Biochemist: The target is a MogA/MoaB family molybdenum cofactor biosynthesis protein from Bacillales, and the binder is a nanobody.
Target sequence, possibly one domain of the protein: MGGNKMSEVFQTFTSIHVAILTVSDTRTVETDTGGLLIRELVESAGLTVSSYTIVRDTASEIQHQLNEWLNSDAIHTILITGGTGISRRDVTIEAVDPLYEKKIEGFGELFRYLSYVEDVGSKAMISRASGGTIGDKVVFLLPGSRAAIRLAMTKLILPELPHIYFELTKHQQSRV
Starting nanobody, numbered sequentially along the chain: EVQLVESGGGLVQAGGSLRLSCVASGITDFKGRQAWYRQPPGNERDWVATIFPKGPMYADSVKGRFTVSRDNAKNTLYLQMNSLEPEDTATYYCWDKKYKIWGQGTLVTVSS

Predicted structure:
Amino acid sequence: MGGNKMSEVFQTFTSIHVAILTVSDTRTVETDTGGLLIRELVESAGLTVSSYTIVRDTASEIQHQLNEWLNSDAIHTILITGGTGISRRDVTIEAVDPLYEKKIEGFGELFRYLSYVEDVGSKAMISRASGGTIGDKVVFLLPGSRAAIRLAMTKLILPELPHIYFELTKHQQSRV
Amino acid sequence: EVQLVESGGGLVQAGGSLRLSCVASGITDFKGRQAWYRQPPGNERDWVATIFPKGPMYADSVKGRFTVSRDNAKNTLYLQMNSLEPEDTATYYCWDKKYKIWGQGTLVTVSS
């Protein structure tokens, strides 16, 4: 392994900017322990959290914030936590999934498998999670519990994020 | 030089309709993401709608009343505005994600 390859990997990590959206009718910055955990895990992996927002469980607020980040050059990865269950108020999946250009089907599949074997057993069947690409950005939707966040982030998202970023940007060689 | 030019604004009574156009020039394609924003008098610029490859998204305040569309052959973005209300009064701007440029704006005034 050469020094140039290690330097490129390190620079790729520092170039990945993450936005965190917590979807909750009740959480505040002080009580959003799930959002705090995501920030800690992202920063411990050497990545940058560039934005963090809490919105209510409404499709319009979720989509408003998503639109701003999708149209920003400063954000590469969008992580949305909360509102993924199956109750009437759980609208995160419905608000976001229709926008995916390419679905990352394996994320939801593996998340539910890991959740089944390591966390909640059969309750994993009703635990929704998804990922997909929109333009040159990747978006992941996670449940709001700390256990679910730790599984998704440490086992799936963070290990693969540098490769995902590379795949999404490798054909962008010139500036406009 | 890439330029965006909005047109179609004017004075309209509440309940009326207008169709805004944004014509792009100096480009080889008009694909990807474009958006409409608006700036009410004395206020910050607010998001109205964005057209994505998989479909549009709308601000809550205009959902159901406004429709964004695009004609790639004419390099033109449209905003159909129906059931206009006085709070829709603003200068409307077209924005392109790829070129990171704004148009000069077109004024819409909705009277009661």
Every structure and every verdict on binding here comes from computed interface predictions, not from measurement. The first design makes one change, Lys31Asp, in CDR1. How does it fare?

Structural biologist: It is predicted to bind about as well as the start, so the start remains the best design so far. Neither Lys31 nor Asp31 makes a steady contact with the target. The side chain's charge is reversed, but it probably has too little of the target nearby for that to matter.

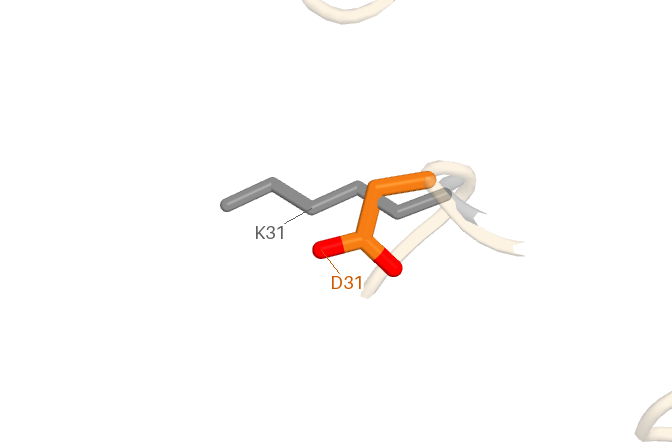
Lys31Asp in close-up, with the old side chain in gray and the new one in orange; no target residue, which would be blue, is close enough to be drawn. The close-ups each come from a single predicted structure, whose polar contacts are dashed; only those that persist from model to model count as bonds in the text.

Biochemist: The next design makes three changes to the start: Pro53Asn + Lys54Asn in CDR2 and Lys97His in CDR3. What happens?

Structural biologist: The modelled interface deteriorates badly, and the start is kept. In the start, Pro53 lies against target Glu101, and Lys54 against target Leu99, Tyr100 and Glu101. Lys97 rests on target Asn71 and forms a salt bridge with target Asp73, though target Lys137 is close by with the same charge. The new side chains have no reliable modelled placement, so their contacts can't be read. Histidine is mostly neutral, which may weaken the pairing with Asp73, but the three changes can't be separated.

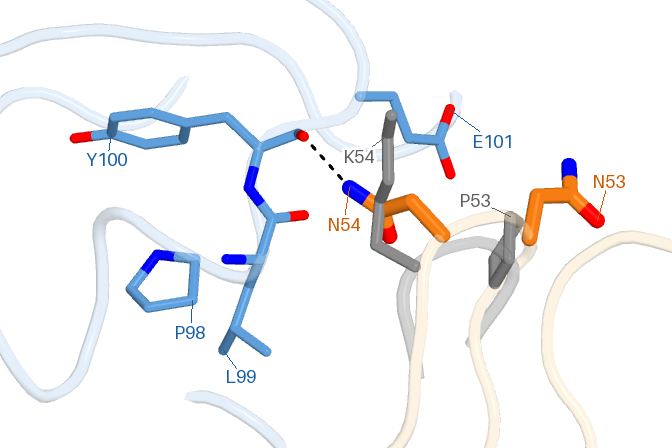
Pro53Asn and Lys54Asn near target Pro98, Leu99, Tyr100 and Glu101.

Biochemist: Phe52Ala + Lys54Leu in CDR2, with Lys97Arg in CDR3, again on the start?

Structural biologist: This design is a far poorer predicted binder, so the start still stands. Phe52 had been lying against target Leu70 and Ile134, while Lys54 and Lys97 made the contacts just described. Once more the model settles on no dependable pose for the variant. Alanine gives up most of phenylalanine's greasy bulk, which is one plausible cause, but the design doesn't isolate it.

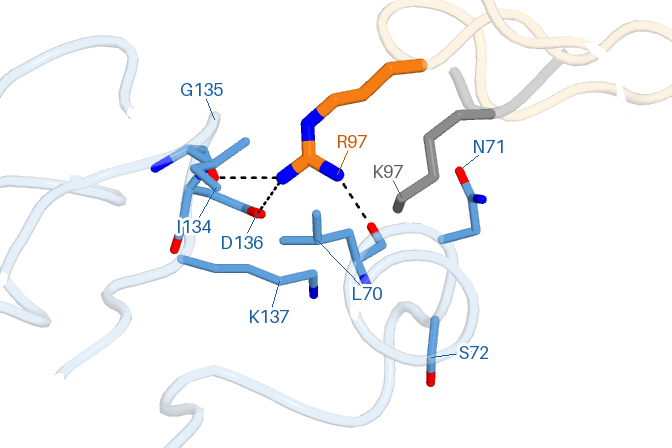
Lys97Arg, with target Leu70, Asn71, Ser72, Ile134, Gly135, Asp136 and Lys137 drawn.

Biochemist: Now position 52 alone, with Phe52Leu on the start.

Structural biologist: That single change is predicted to strengthen binding by a large margin, and it becomes the best design so far. Leu52 still touches target Leu70, but its second partner is now target Leu99 instead of Ile134. Elsewhere, Tyr37 gains a hydrogen bond to target Asn71 and Asp60 gains one to target Ser60, while Lys54 lets go of target Tyr100. A smaller aliphatic side chain may simply suit this leucine-rich patch better than a bulky aromatic ring.

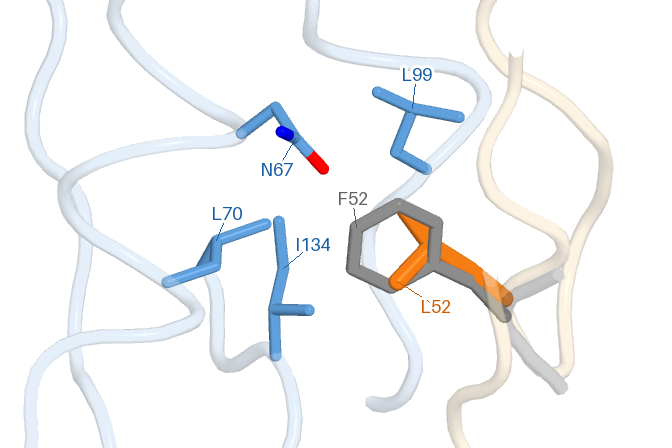
Phe52Leu beside target Asn67, Leu70, Leu99 and Ile134.

Biochemist: With Leu52 in place, the next design changes its neighbor: Pro53Arg. Target Glu101 is the residue it faces. What is the verdict?

Structural biologist: It underperforms the best design so far in silico, and isn't carried forward. The contacts don't explain why: Pro53 lies against Glu101, and so does Arg53. Opposite charges might have been expected to help, so having a favorable partner in reach is evidently not enough in this model.

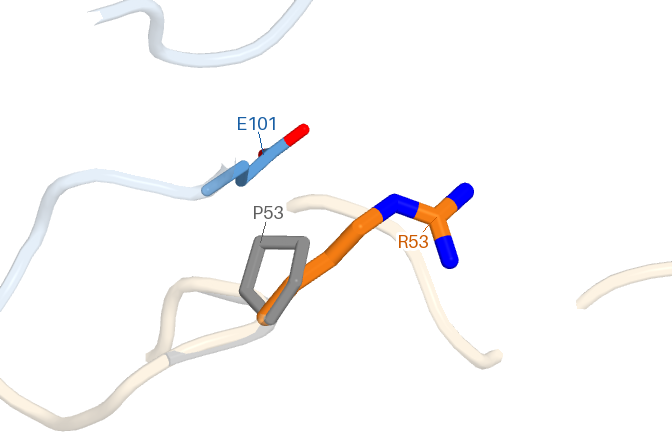
Pro53Arg facing target Glu101.

Biochemist: Two CDR2 changes come next, Leu52Asn + Tyr58Arg.

Structural biologist: Together they are predicted to weaken binding, so Leu52 and Tyr58 stay. Leu52 had rested on target Leu70 and Leu99; Asn52 keeps only a slight touch on Leu99. Tyr58 made light contact with target Ser60 and Gln63, and Arg58 keeps just the Gln63 part. In CDR1, Arg33 also loses its hydrogen bond to the backbone of target Leu70. A polar asparagine is probably a poor match for two leucines, though the Tyr58 change may share the blame.

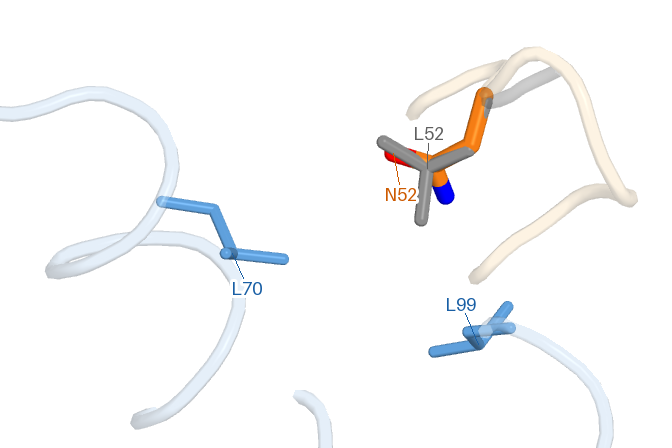
Leu52Asn, with target Leu70 and Leu99 drawn.

Biochemist: And the same two positions with nonpolar replacements, Leu52Ala + Tyr58Ile?

Structural biologist: The complex is predicted to be strongly destabilized, and the best design so far is unchanged. Neither Ala52 nor Ile58 holds a steady contact. Arg33 again loses its bond to the Leu70 backbone, Trp47 loses a hydrogen bond to target Asn67, and Lys97 comes away from Asn71. Lys54 regains Tyr100 and Lys100 now lies against Asp73, but Lys97 sits closer to like-charged Lys137. Alanine is nonpolar yet short, so it probably can't fill the space leucine did.

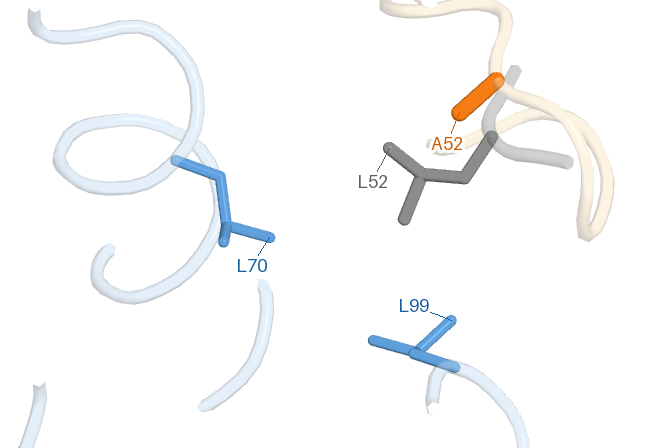
Leu52Ala, with target Leu70 and Leu99 drawn.

Biochemist: The next design pairs Lys31Asp in CDR1 with Lys97Arg in CDR3. Both have appeared before, in other company. What do they do on the Leu52 design?

Structural biologist: The pair outperforms the best design so far in silico and replaces it. Arg97 keeps Lys97's contact with target Asn71 and its salt bridge with Asp73, and adds a hydrogen bond to the backbone of Leu70, despite lying near Lys137. Asp31 still touches nothing steadily. Since Lys31Asp alone made no clear difference to the start, arginine's extra hydrogen bonding is the likelier source of the gain, though Lys97Arg wasn't tried alone.

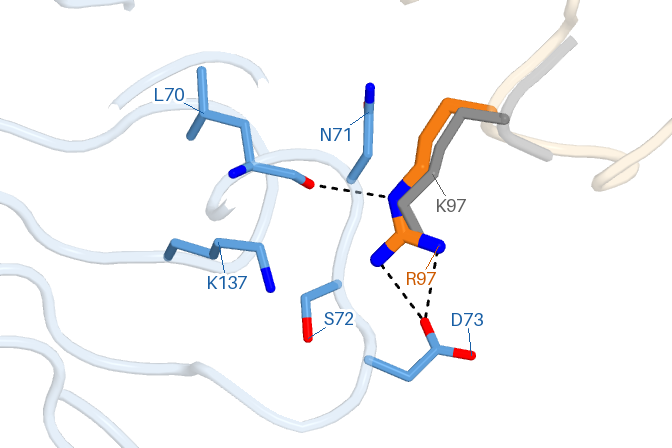
Lys97Arg among target Leu70, Asn71, Ser72, Asp73 and Lys137.

Biochemist: Tyr58Leu, alone, in CDR2?

Structural biologist: It is a poorer predicted binder, so Tyr58 is retained. Little changes at the position itself: Tyr58 grazes target Gln63, and Leu58 grazes both Gln63 and Ser60. Met57 even gains contact with target Leu66. However, Tyr37 loses its hydrogen bond to Asn71, and Trp47 loses its bond to Asn67. Those losses may account for the drop, but how residue 58 would cause them isn't clear.

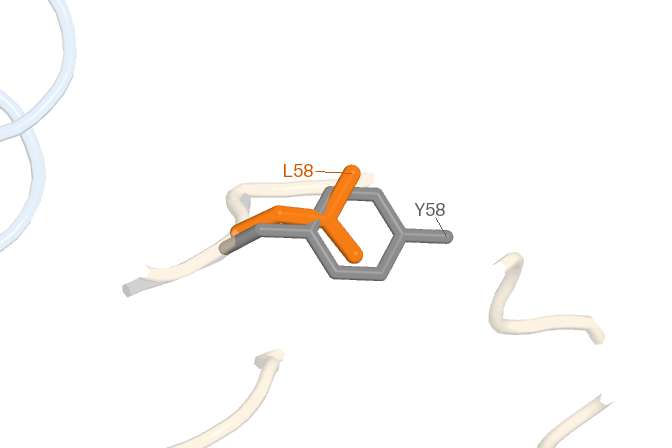
Tyr58Leu in close-up, with no target residue close enough to be drawn.

Biochemist: Then Gly55Leu in CDR2 + Trp95Leu in CDR3.

Structural biologist: The modelled interface deteriorates sharply, and neither change is kept. Gly55 had only brushed target Leu99, while Trp95 lay against target Asn71. The variant's pose is too uncertain to show what replaces those contacts. Leucine offers less surface than tryptophan and far more bulk than glycine, so either swap could plausibly hurt.

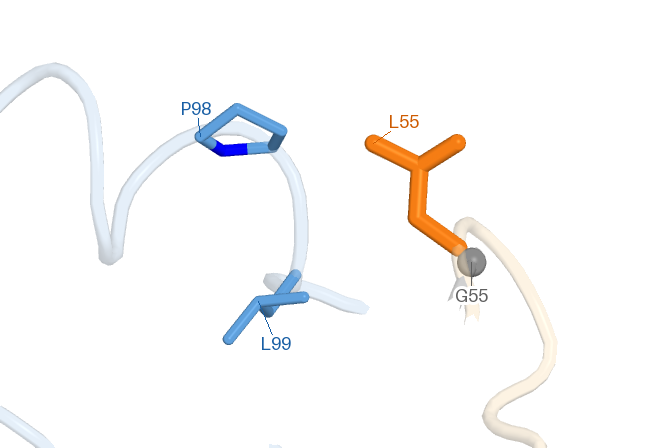
Gly55Leu near target Pro98 and Leu99.

Biochemist: Three changes follow: Lys54Leu + Tyr58Glu in CDR2 and Arg97Thr in CDR3.

Structural biologist: Predicted binding is much weaker, leaving the best design so far in place. Before the changes, Lys54 rested on Leu99 and Glu101, Tyr58 grazed Gln63, and Arg97 held Asn71, Asp73 and the Leu70 backbone. The new contacts can't be trusted. Threonine is short and uncharged, so it can't form a salt bridge with Asp73; that probably contributes, alongside whatever the other two changes do.

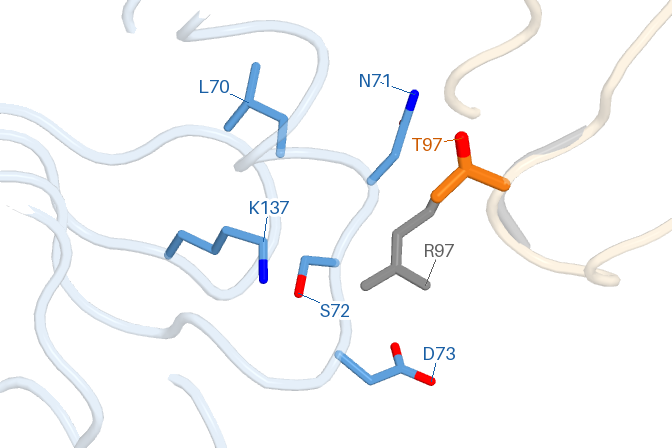
Arg97Thr laid onto the earlier design's pose, with target Leu70, Asn71, Ser72, Asp73 and Lys137 drawn.

Biochemist: How about Leu52Arg + Gly55Val in CDR2, with Lys100Asn in CDR3?

Structural biologist: This one falls far behind in silico, and the best design so far holds. Leu52 by now touches Leu70, Leu99 and Ile134, all nonpolar, and Lys100 has a salt bridge with Asp73. No firm pose emerges for the variant. Placing a charge among nonpolar residues and removing one opposite an aspartate are both likely costs, but they can't be weighed separately, nor can Gly55Val be cleared.

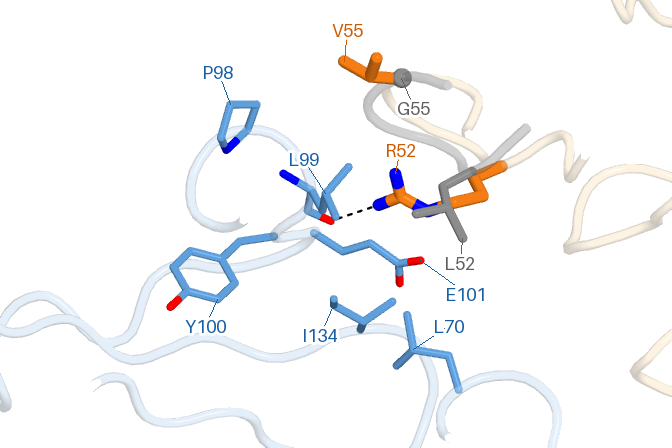
Leu52Arg and Gly55Val near target Leu70, Pro98, Leu99, Tyr100, Glu101 and Ile134.

Biochemist: Next, one change in each CDR: Arg33Ile + Pro53Arg + Arg97Glu.

Structural biologist: The trio is predicted to weaken binding greatly, so none of it is carried forward. Arg33 had lain against Leu70 and bonded to its backbone; Ile33 only skims Leu70 and Asn71. Arg53 still meets Glu101. Glu97 stays against Asn71 but loses both the salt bridge and the Leu70 backbone bond. Trp95 gains a hydrogen bond to Asn71 and Lys100 lies against Asp73, while Tyr37 loses its bond to Asn71. Glutamate facing negatively charged Asp73 is a likely problem, though not necessarily the only one.

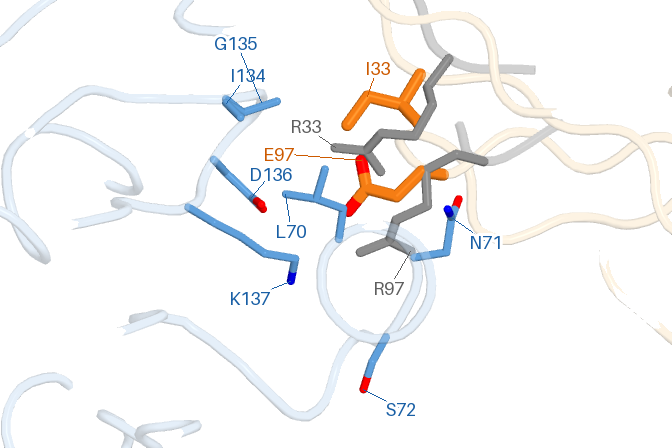
Arg33Ile and Arg97Glu, with target Leu70, Asn71, Ser72, Ile134, Gly135, Asp136 and Lys137 drawn.

Biochemist: Met57Tyr in CDR2, plus Arg97Lys + Lys100Arg in CDR3?

Structural biologist: It is a much poorer predicted binder, and the best design so far stays put. Met57 had rested on target Gln63, Asn67 and Leu99, and residues 97 and 100 both paired with Asp73. The variant has no dependable modelled pose. Both CDR3 swaps preserve positive charge, so lost charge can't be the explanation. The cause could lie in size or shape at any of the three positions.

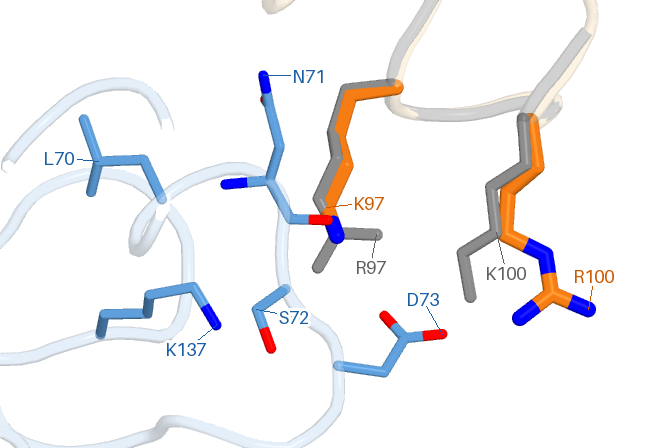
Arg97Lys and Lys100Arg laid onto the earlier design's pose, with target Leu70, Asn71, Ser72, Asp73 and Lys137 drawn.

Biochemist: Lys54Ala by itself?

Structural biologist: Predicted binding is essentially unchanged, so the design isn't adopted. Lys54 touches Leu99 and Glu101; Ala54 keeps Leu99 and gives up Glu101. The long, charged side chain therefore seems to add little at this spot.

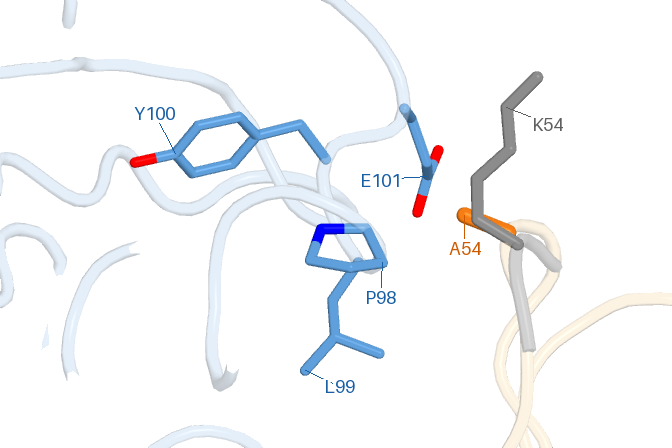
Lys54Ala near target Pro98, Leu99, Tyr100 and Glu101.

Biochemist: The next design combines Lys54Ala with Arg33Leu in CDR1 and Pro56Thr in CDR2.

Structural biologist: The modelled interface improves, and this becomes the best design so far. Leu33 gives up Arg33's hydrogen bond to the Leu70 backbone but now lies against both Leu70 and Asn71. Ala54 stays on Leu99, and Thr56 grazes Leu99 just as Pro56 did. Met57 gains Leu66. Trp95 trades its packing against Asn71 for a hydrogen bond to it, and Tyr37 loses its own bond there. As Lys54Ala alone was neutral, the gain probably involves Arg33Leu, Pro56Thr or the combination. Leucine against leucine is a sensible match, but Arg33Leu isn't isolated.

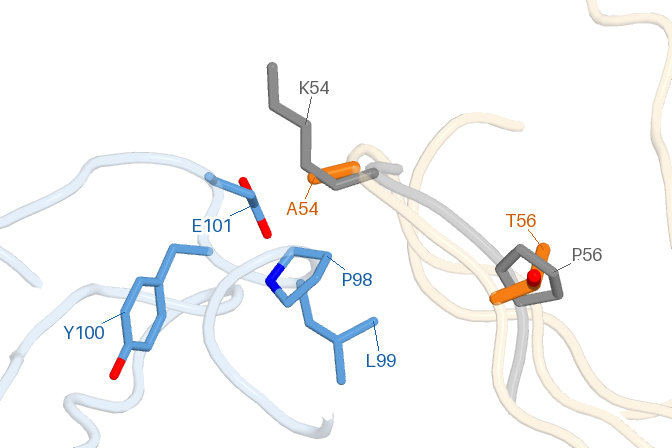
Lys54Ala and Pro56Thr near target Pro98, Leu99, Tyr100 and Glu101.

Biochemist: On that new best, Pro53Ala + Gly55Pro, both in CDR2?

Structural biologist: The complex is predicted to be far less stable, and both original residues remain. Ala53 has only a faint contact with Glu101. Pro55 actually gains, resting on target Pro98 and Leu99 where Gly55 merely brushed them. But Leu33 loses Asn71, Trp47 loses Gln63 and Leu52 loses Leu70. Swapping flexible glycine for rigid proline may disturb the loop, at a cost greater than the local gain.

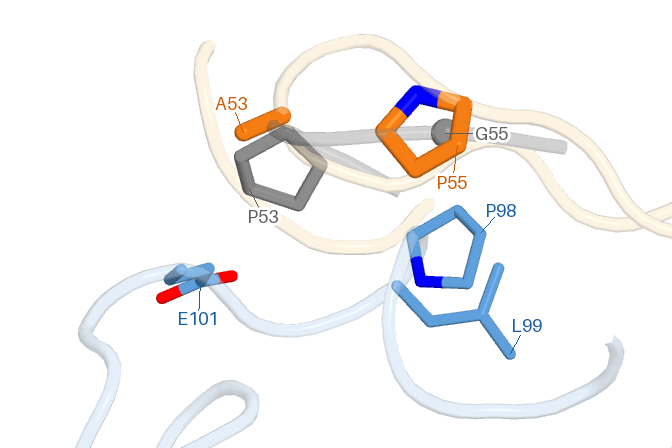
Pro53Ala and Gly55Pro near target Pro98, Leu99 and Glu101.

Biochemist: And Gln34Asn in CDR1 + Lys98Arg in CDR3?

Structural biologist: The pair is predicted to perform on a par with the best design so far, which is kept. Residue 34 has no steady target contact in either form. Lys98 sits near like-charged target Arg175, and Arg98 has no steady contact. Both swaps preserve the general chemistry, which fits the flat result.

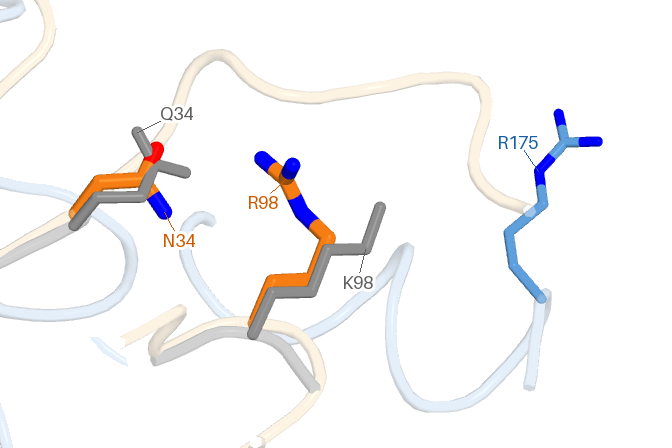
Gln34Asn and Lys98Arg, with target Arg175 drawn.

Biochemist: Which design finishes on top, and what does this target want from a binder?

Structural biologist: The overall best is the one that brought in Arg33Leu + Lys54Ala + Pro56Thr, on top of Phe52Leu, Lys31Asp and Lys97Arg. It is predicted to bind far better than the start.
Overall best sequence: EVQLVESGGGLVQAGGSLRLSCVASGITDFDGLQAWYRQPPGNERDWVATILPAGTMYADSVKGRFTVSRDNAKNTLYLQMNSLEPEDTATYYCWDRKYKIWGQGTLVTVSS

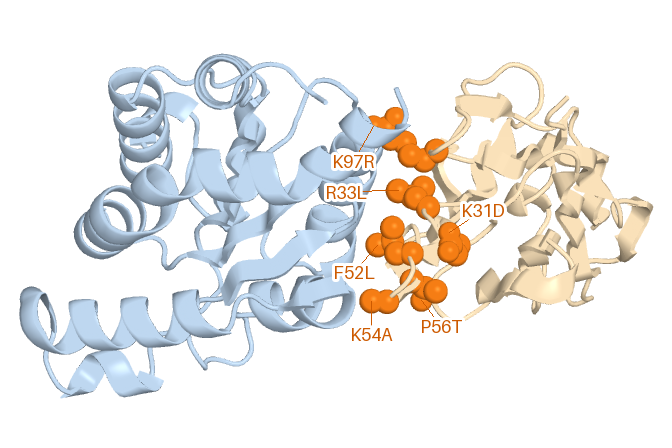
The whole final complex, with the target in pale blue, the binder in pale orange, and the side chains that differ from the start as orange spheres.

Structural biologist: The predictions favor a nonpolar center flanked by positive charge. At 52, they favor leucine, which reaches target Leu70, Leu99 and Ile134. Phenylalanine does much worse, and alanine, asparagine and arginine appear only in losing combinations. Leucine at 33 fits the same patch, but its credit is shared.

In CDR3, keep positive charge facing target Asp73. Arginine looks best at 97, with some doubt because it never changed alone; threonine, glutamate and histidine there all came with large losses. Lysine is the safe choice at 100. Trp95, which bonds to target Asn71, is also worth keeping, though leucine was tried there only alongside another change.

In CDR2, keep Pro53, since arginine alone did worse despite facing Glu101. Keep Tyr58 too: leucine alone cost predicted binding, even though the tyrosine makes little direct contact. Leave Gly55 alone, as leucine, valine and proline all came in designs that fell far behind. Met57 touches several target residues, and its one replacement, tyrosine, came in a losing trio. Position 54 needs only something small against Leu99.

Tyr37, Trp47, Thr50 and Asp60 supply hydrogen bonds to target Asn67 and Ser60; they were never varied, so preserving them is the cautious choice. Positions 31, 34 and 98 appear tolerant of the few changes tried. Above all, avoid polar or undersized side chains at 52 and negative charge near Asp73, and don't assume that an added contact means better predicted binding.